User: The target is a methyltransferase type 11 domain-containing protein from an unclassified Streptomyces.

Target sequence: MTDQFDQLAADWDTTRATGRDDPLCDAIARGGPLPAGPCLELGSGTGLFTPLLAAAFPTVISLDLSERMLRQAAGRSPRRVRADASRLPFPDASVAAVAAIDMLLFPTETARVLAPEGVLLWINQLGEDGPLYLPADDVAAALPGSWQATEAAAGWGSWAILRRT

Starting nanobody, numbered sequentially along the chain: QVQLVESGGGLVQAGGSLRLSCAASGFTYRIFAAAWYRQAPGKEREWVAAITMKSGRTKYADSVKGRFTISRDNAKNTVYLQMNSLKPEDTAVYYCYVLSLDDYWGQGTQVTVSA

Predicted structure:
């Protein structure tokens, strides 16, 4: 059971991480400059994307409601917090980035915790075929304040990087 | 309770065909995507094909392009892999994978292709 579970978890990583046109990889490569500082990964699950974020940000903090998912992410995400994304346990303007990958948008808390030069990485891995899709313009409109999106399609999905204007 | 039931594996001569099925039941949320993986003895599990359930977009590993076809029937919550022009190197246990709010794996079905 333990060996079979480890094998299945490794296969999951291979599927998601080795996709040739992964929207997160494309966002990091083509989305323009990313601010230095901590990245908050919302709804991190098993930490599949945490290593990709760690290549772009000096610190990644993974946040999920599920203790089980956070335990499964131990080998991928060393900084994990169990919390509700609607009430983030971070001060105002304290993070450089928020990454929401197939995740609900929490407009007030996202805007609150982001530093003035901070960015939202809004990733839909399967685009409209996947869960919780919102077009970039709807995300920008929902965030408090004034925001502009850079966006593209990649693979089967899409990404947007939201920056204050 | 979620179940994935794979069927259609077996022994076939090189050049032959098989059709795998993966019937999904017990899901409380829609299925977003499905895939087939395979694992030969002593090798790493590898991705074979994937399909998005809503729009039906497909992708294939280079080793199976032109020979395998993934499809789905949303009314039956079932995913298929039509395998044509089979080669001995296609011999493996084939696993169904389904993405919903969580990921789910089938138990696998053996495909053996004799020379």
């Amino acid at each position: 059971m333990t060996d079979q579970f480890d094998q299945l978890a490794a296969d999951w990583d291979t599927t998601r991480a080795t996709g040739r046109d992964d929207p997160l990889c494309d966002a990091i490569a083509r989305g323009g400059p990313l601010p230095a500082g901590p990245c908050l990964e919302l709804g991190s699950g098993t930490g599949l994307f945490t290593p990709l974020l760690a290549a772009a940000f000096p610190t990644v903090i993974s946040l999920d409601l599920s203790e089980r998912m956070l335990r499964q992410a131990a080998g991928r995400s060393p900084r994990r917090v169990r919390a509700d994304a609607s009430r983030l346990p971070f001060p105002d303007a304290s993070v450089a980035a928020v990454a929401a990958i197939d995740m609900l948008l929490f407009p007030t808390e996202t805007a609150r915790v982001l530093a003035p030069e901070g960015v939202l990485l809004w990733i839909n891995q399967l685009g409209e075929d996947g869960p919780l899709y919102l077009p970039a313009d709807d995300v920008a409109a929902a965030l408090p304040g004034s925001w502009q999106a850079t966006e593209a399609a990649a693979g089967w999905g899409s990404w947007a990087i939201l920056r204050r204007t | 309770q979620v179940q994935l039931v794979e069927s259609g594996g077996g022994l076939v001569q090189a050049g032959g065909s098989l059709r795998l099925s993966c019937a999904a039941s017990g899901f409380t949320y829609r299925i977003f995507a499905a895939a087939w993986y395979r694992q030969a003895p002593g090798k790493e599990r590898e991705w074979v094909a994937a399909i998005t359930m809503k729009s039906g977009r497909t992708k294939y590993a280079d080793s199976v392009k032109g020979r395998f076809t993934i499809s789905r029937d949303n009314a039956k919550n079932t995913v298929y892999l039509q395998m044509n022009s089979l080669k001995p190197e296609d011999t493996a246990v084939y696993y169904c994978y389904v993405l919903s709010l969580d990921d789910y794996w089938g138990q696998g079905t053996q495909v053996t292709v004799s020379a």

All structures here are models, so every effect on binding is a prediction rather than a measurement.

In the binder's CDR1, F32 rests against target G130 and P131. What does F32Q do?

Model: It is predicted to diminish binding sharply, and no reliable pose emerges. Glycine and proline offer a surface suited to a flat ring, which a flexible, polar glutamine probably covers poorly. The starting design remains the template for further replacements.

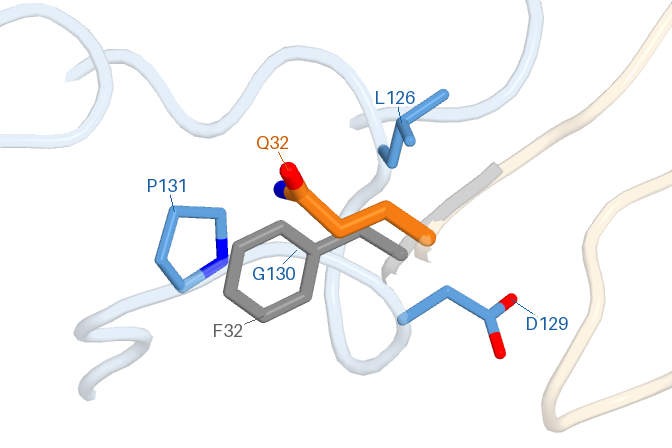
F32Q near target G130 and P131, with the old side chain in gray, the new one in orange and target residues in blue. These views use one predicted model apiece and draw its polar contacts as dashes; only those that persist from model to model count as bonds in the text.

User: K59, in CDR2, lies against target W156. What about K59Q?

Model: This variant comes out behind in the prediction and has no dependable pose. Lysine can lay its long chain and positive charge against an aromatic ring, something the shorter, neutral glutamine may not match. K59 stays.

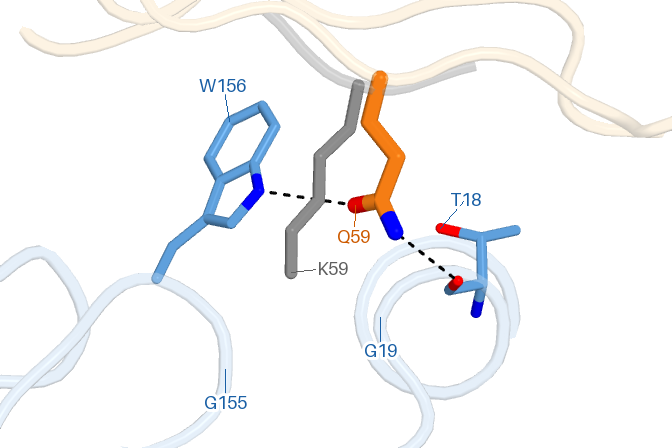
K59Q beside target G155 and W156.

User: A33, in CDR1, only grazes target L126. And A33Y?

Model: The calculation favors it, making it the new template. The pose shifts, and Y33 presses against target L126 and W156, probably filling hydrophobic space that alanine leaves empty.

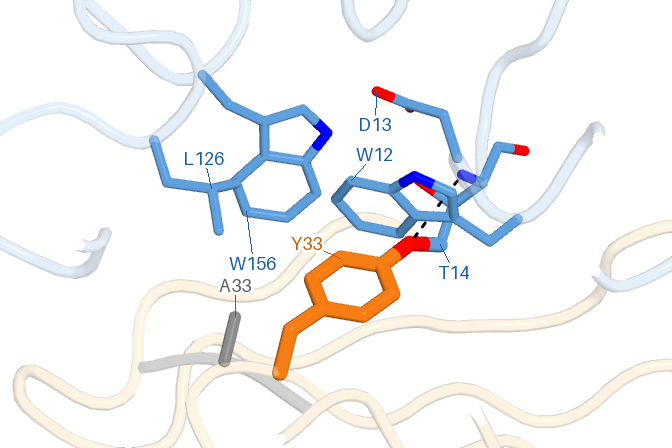
A33Y with target L126 and W156.

User: Back at F32, which sits on target G130 and P131, how does F32Y fare?

Model: It is predicted to boost binding and is carried forward. Y32 keeps the same contacts, while binder K54 gains a hydrogen bond to the backbone of target E128. Keeping the ring likely preserves the fit, though the contacts show no direct role for the hydroxyl.

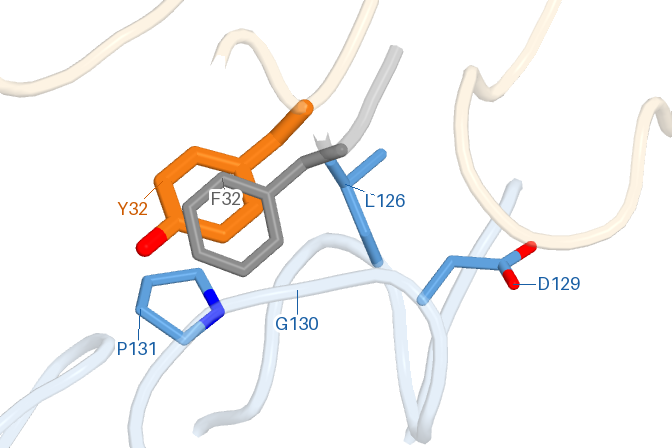
F32Y next to target G130 and P131.

User: Y32 covers target G130 and P131, while T52 in CDR2 hydrogen-bonds to target D129 and nestles against it and W156. What happens with Y32F+T52Y?

Model: The pair falls far behind in the prediction, without a trustworthy pose, so the template stands. The previous template holds a pose with F32, which points to T52Y as the larger problem. Tyrosine is probably too bulky for the threonine's niche.

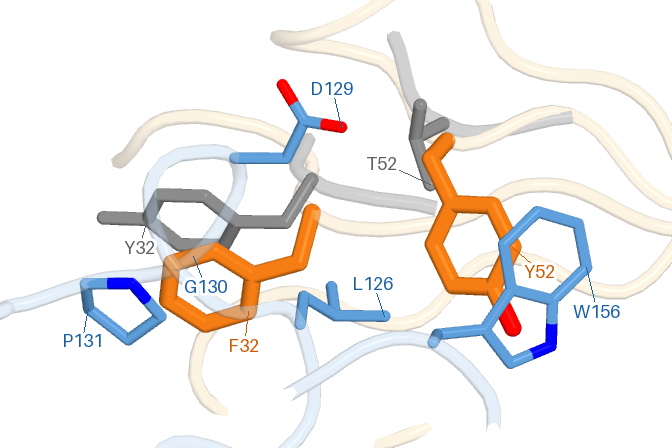
Y32F+T52Y laid onto the earlier design's pose, near target D129, G130, P131 and W156.

User: Y29, in CDR1, has no consistent contact with the target. Does Y29F matter?

Model: It is disfavored by the calculation, so Y29 stays. F29 makes no stable contact either, and binder K54 loses its bond to target E128. An indirect effect on loop shape is possible, but the cause is unclear.

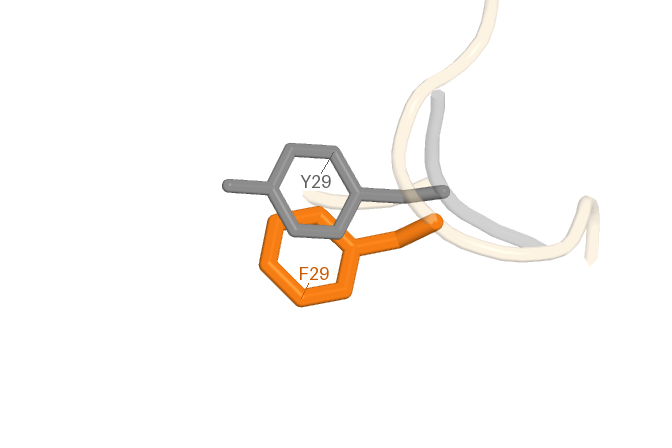
Y29F, with no target residue close enough to be drawn.

User: S55, in CDR2, hydrogen-bonds to target D129 through both backbone and side chain. What about S55P?

Model: It is predicted to diminish binding and is dropped. P55 merely brushes D129, and as the pose shifts, binder T52 lets go of D129 and K54 of E128. Binder Y97, L99 and L101 pick up contacts with target L48, P131 and L132, respectively, apparently without compensating. Proline has neither a backbone NH nor a hydroxyl to offer the aspartate, which likely explains the loss.

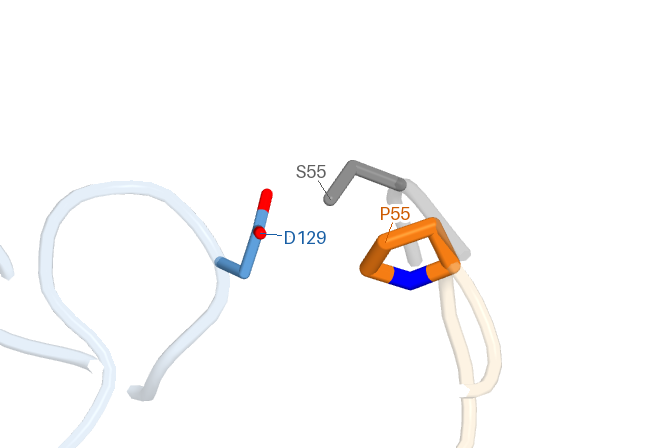
S55P beside target D129.

User: How about K59W, at the lysine that leans on target W156?

Model: The calculation strongly disfavors it, and K59 is kept. W59 still meets W156, now joined by binder W47, but the pose moves: binder T52 leaves W156, and framework residue Y37 loses its packing and backbone hydrogen bond with target T15. The bulky ring seems to gain its place at the expense of the wider fit.

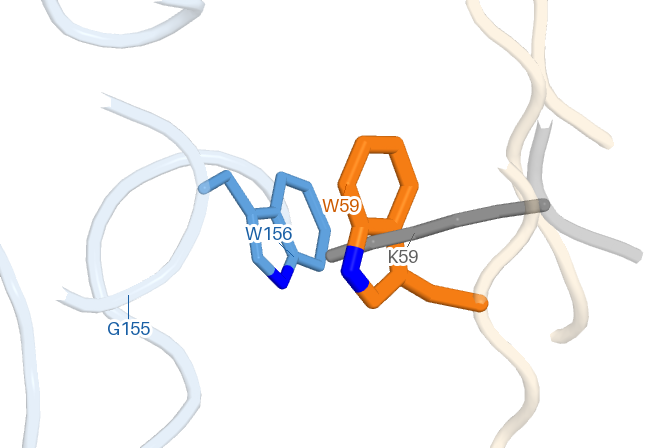
K59W with target G155 and W156.

User: R57, in CDR2, forms a salt bridge with target D129, hydrogen-bonds to the backbone of target L126 and W156, and lies against W156. What does R57G do?

Model: It comes out far behind in the prediction, leaving the template unchanged. G57 scarcely reaches W156, and binder K54 loses its bond to target E128. Removing the side chain takes away charge, hydrogen bond donors and packing together, which plausibly accounts for the size of the drop.

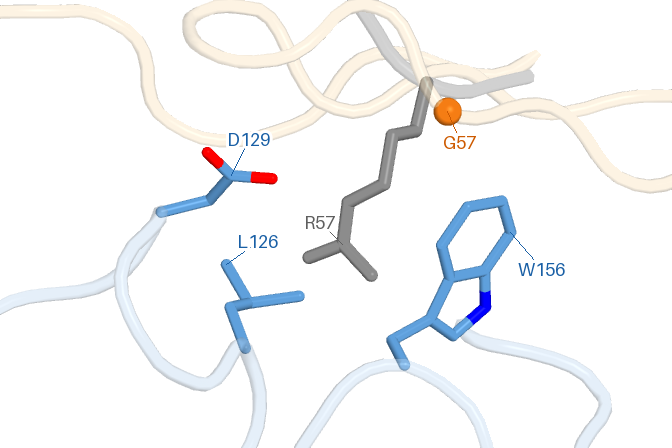
R57G near target L126, D129 and W156.

User: Y33 sits against target L126 and W156, and L99 in CDR3 just skims L126. And Y33M+L99I?

Model: Together they are predicted to boost binding, and both enter the template. M33 retains the L126 and W156 contacts, I99 settles against target R20, and binder D103 gains a salt bridge with R20. The bond from binder K54 to target E128 disappears, so it seems dispensable. Flexible methionine may fit more easily and let CDR3 engage R20, but neither replacement can be credited alone.

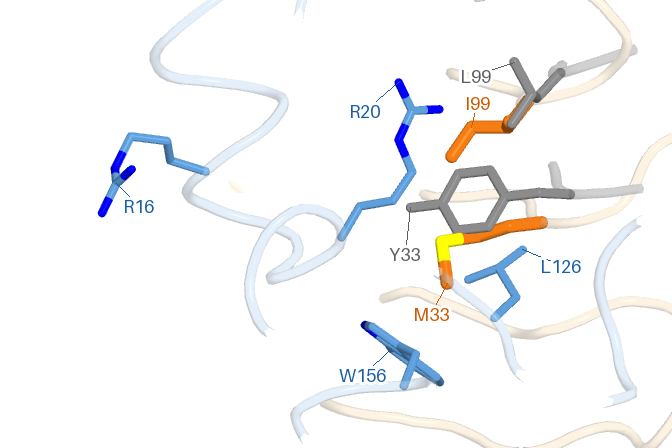
Y33M+L99I with target R20, L126 and W156.

User: D102, in CDR3, now lightly touches target T46 and M69. What comes of D102R?

Model: Predicted binding is essentially unchanged, and D102 stays. R102 finds no lasting contact. Tolerating a charge reversal suggests that this position is peripheral.

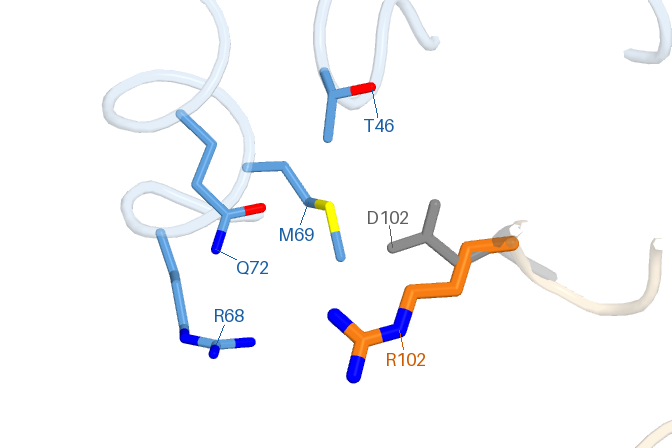
D102R near target T46, R68 and M69.

User: M33 is in contact with target L126 and W156. What about M33L?

Model: The two come out level in the prediction, and the template keeps M33. Leucine reaches the same residues, so a hydrophobic side chain of about this size appears sufficient.

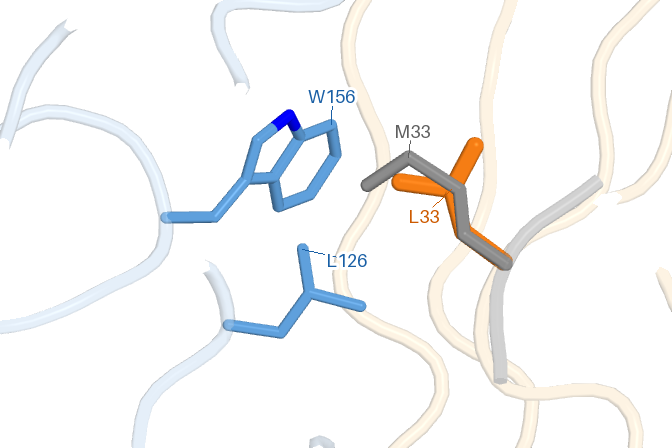
M33L against target L126 and W156.

User: M53, in CDR2, makes no persistent target contact. How does M53I do?

Model: The calculation has no real preference, so M53 remains. I53 also stays clear of the target, which probably explains the indifference.

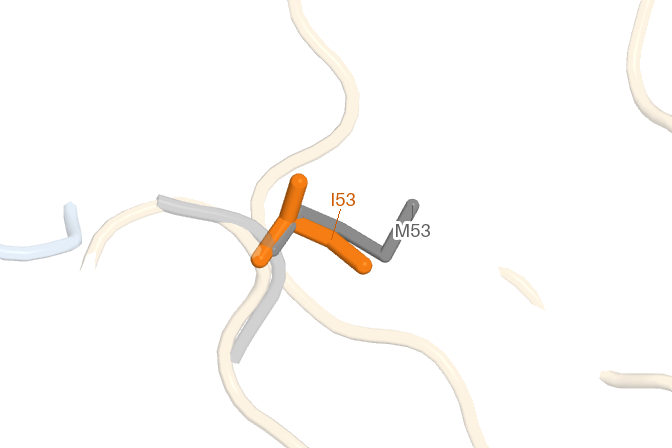
M53I, with no target residue near enough to show.

User: R57 bonds to target D129 and the L126 and W156 backbone while resting on W156. What does R57L give?

Model: It is predicted to diminish binding greatly and is set aside. L57 makes only glancing contact with D129 and W156. Taken with the glycine variant, this suggests that the site needs arginine's reach, charge and hydrogen bonds, for which hydrophobic bulk is no substitute.

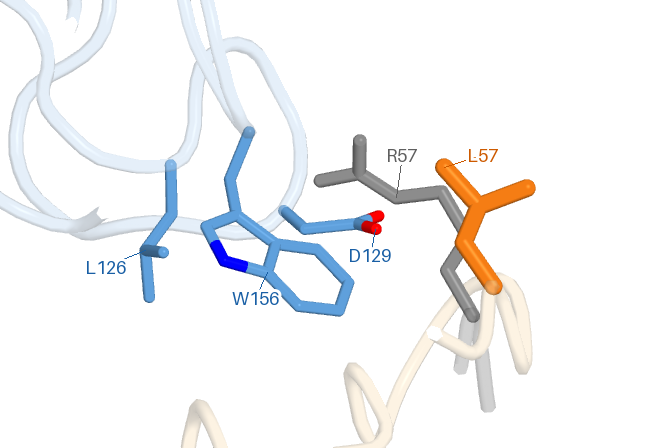
R57L near target L126, D129 and W156.

User: I99 rests on target R20, and D102 grazes target T46 and M69. What about I99L+D102S?

Model: The prediction is about even, so the template holds. L99 also lies against R20, and S102 has no regular contact. Binder M33 now touches R20, while binder D103 sits near the like-charged target D11. Either aliphatic residue seems acceptable at 99, hinting that Y33M matters more in the earlier pair, although offsetting effects could be hidden here.

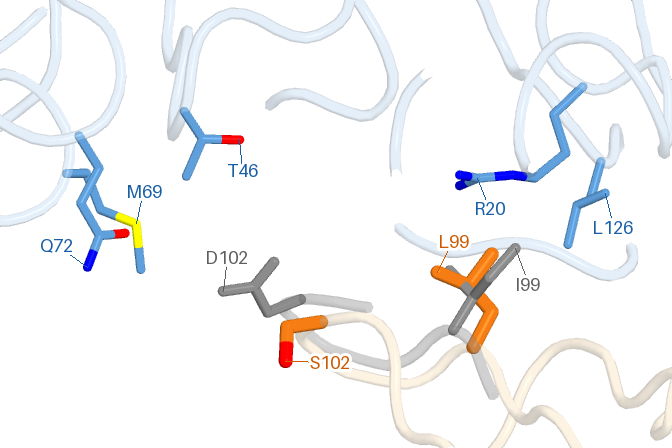
I99L+D102S with target R20, T46 and M69.

User: Which design is best overall, and what does this target want?

Model: The best carries F32Y+A33M+L99I. It comes out far ahead of the start in the prediction, with moderate confidence in the modeled interface.

Final sequence: QVQLVESGGGLVQAGGSLRLSCAASGFTYRIYMAAWYRQAPGKEREWVAAITMKSGRTKYADSVKGRFTISRDNAKNTVYLQMNSLKPEDTAVYYCYVISLDDYWGQGTQVTVSA

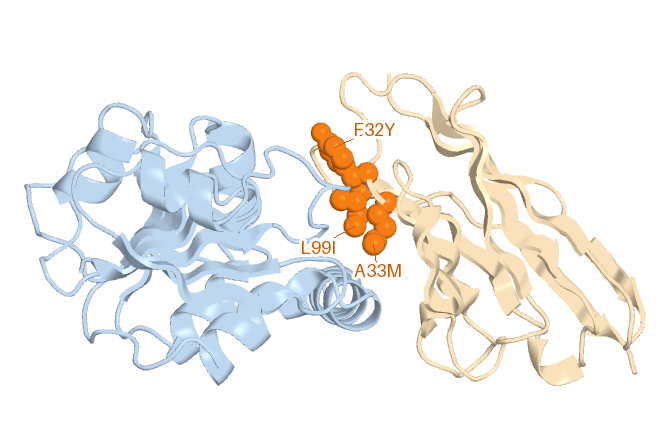
The final complex, with the target in pale blue, the binder in pale orange and side chains that differ from the start as orange spheres.

The predictions favor a binder that grips target D129 and W156 with CDR2. That means a small hydroxyl-bearing threonine at 52, serine at 55 donating hydrogen bonds, arginine at 57 linking D129 to the nearby target backbone, and lysine at 59 along W156.

In CDR1, they favor an aromatic ring at 32 over target G130 and P131, preferably tyrosine, and a hydrophobic residue larger than alanine at 33 against target L126 and W156, with methionine and leucine about equal. An aliphatic residue at binder position 99 and the aspartate at 103 meet target R20. Binder Y37, Y97 and W105 surround target T14, though their contribution is untested. Binder positions 53 and 102 appear tolerant.

The calculations argue against glutamine at 32, a bulky ring at 52, proline at 55, trading R57 for glycine or leucine, and trading K59 for glutamine or tryptophan. They also favor keeping Y29, even without a steady target contact.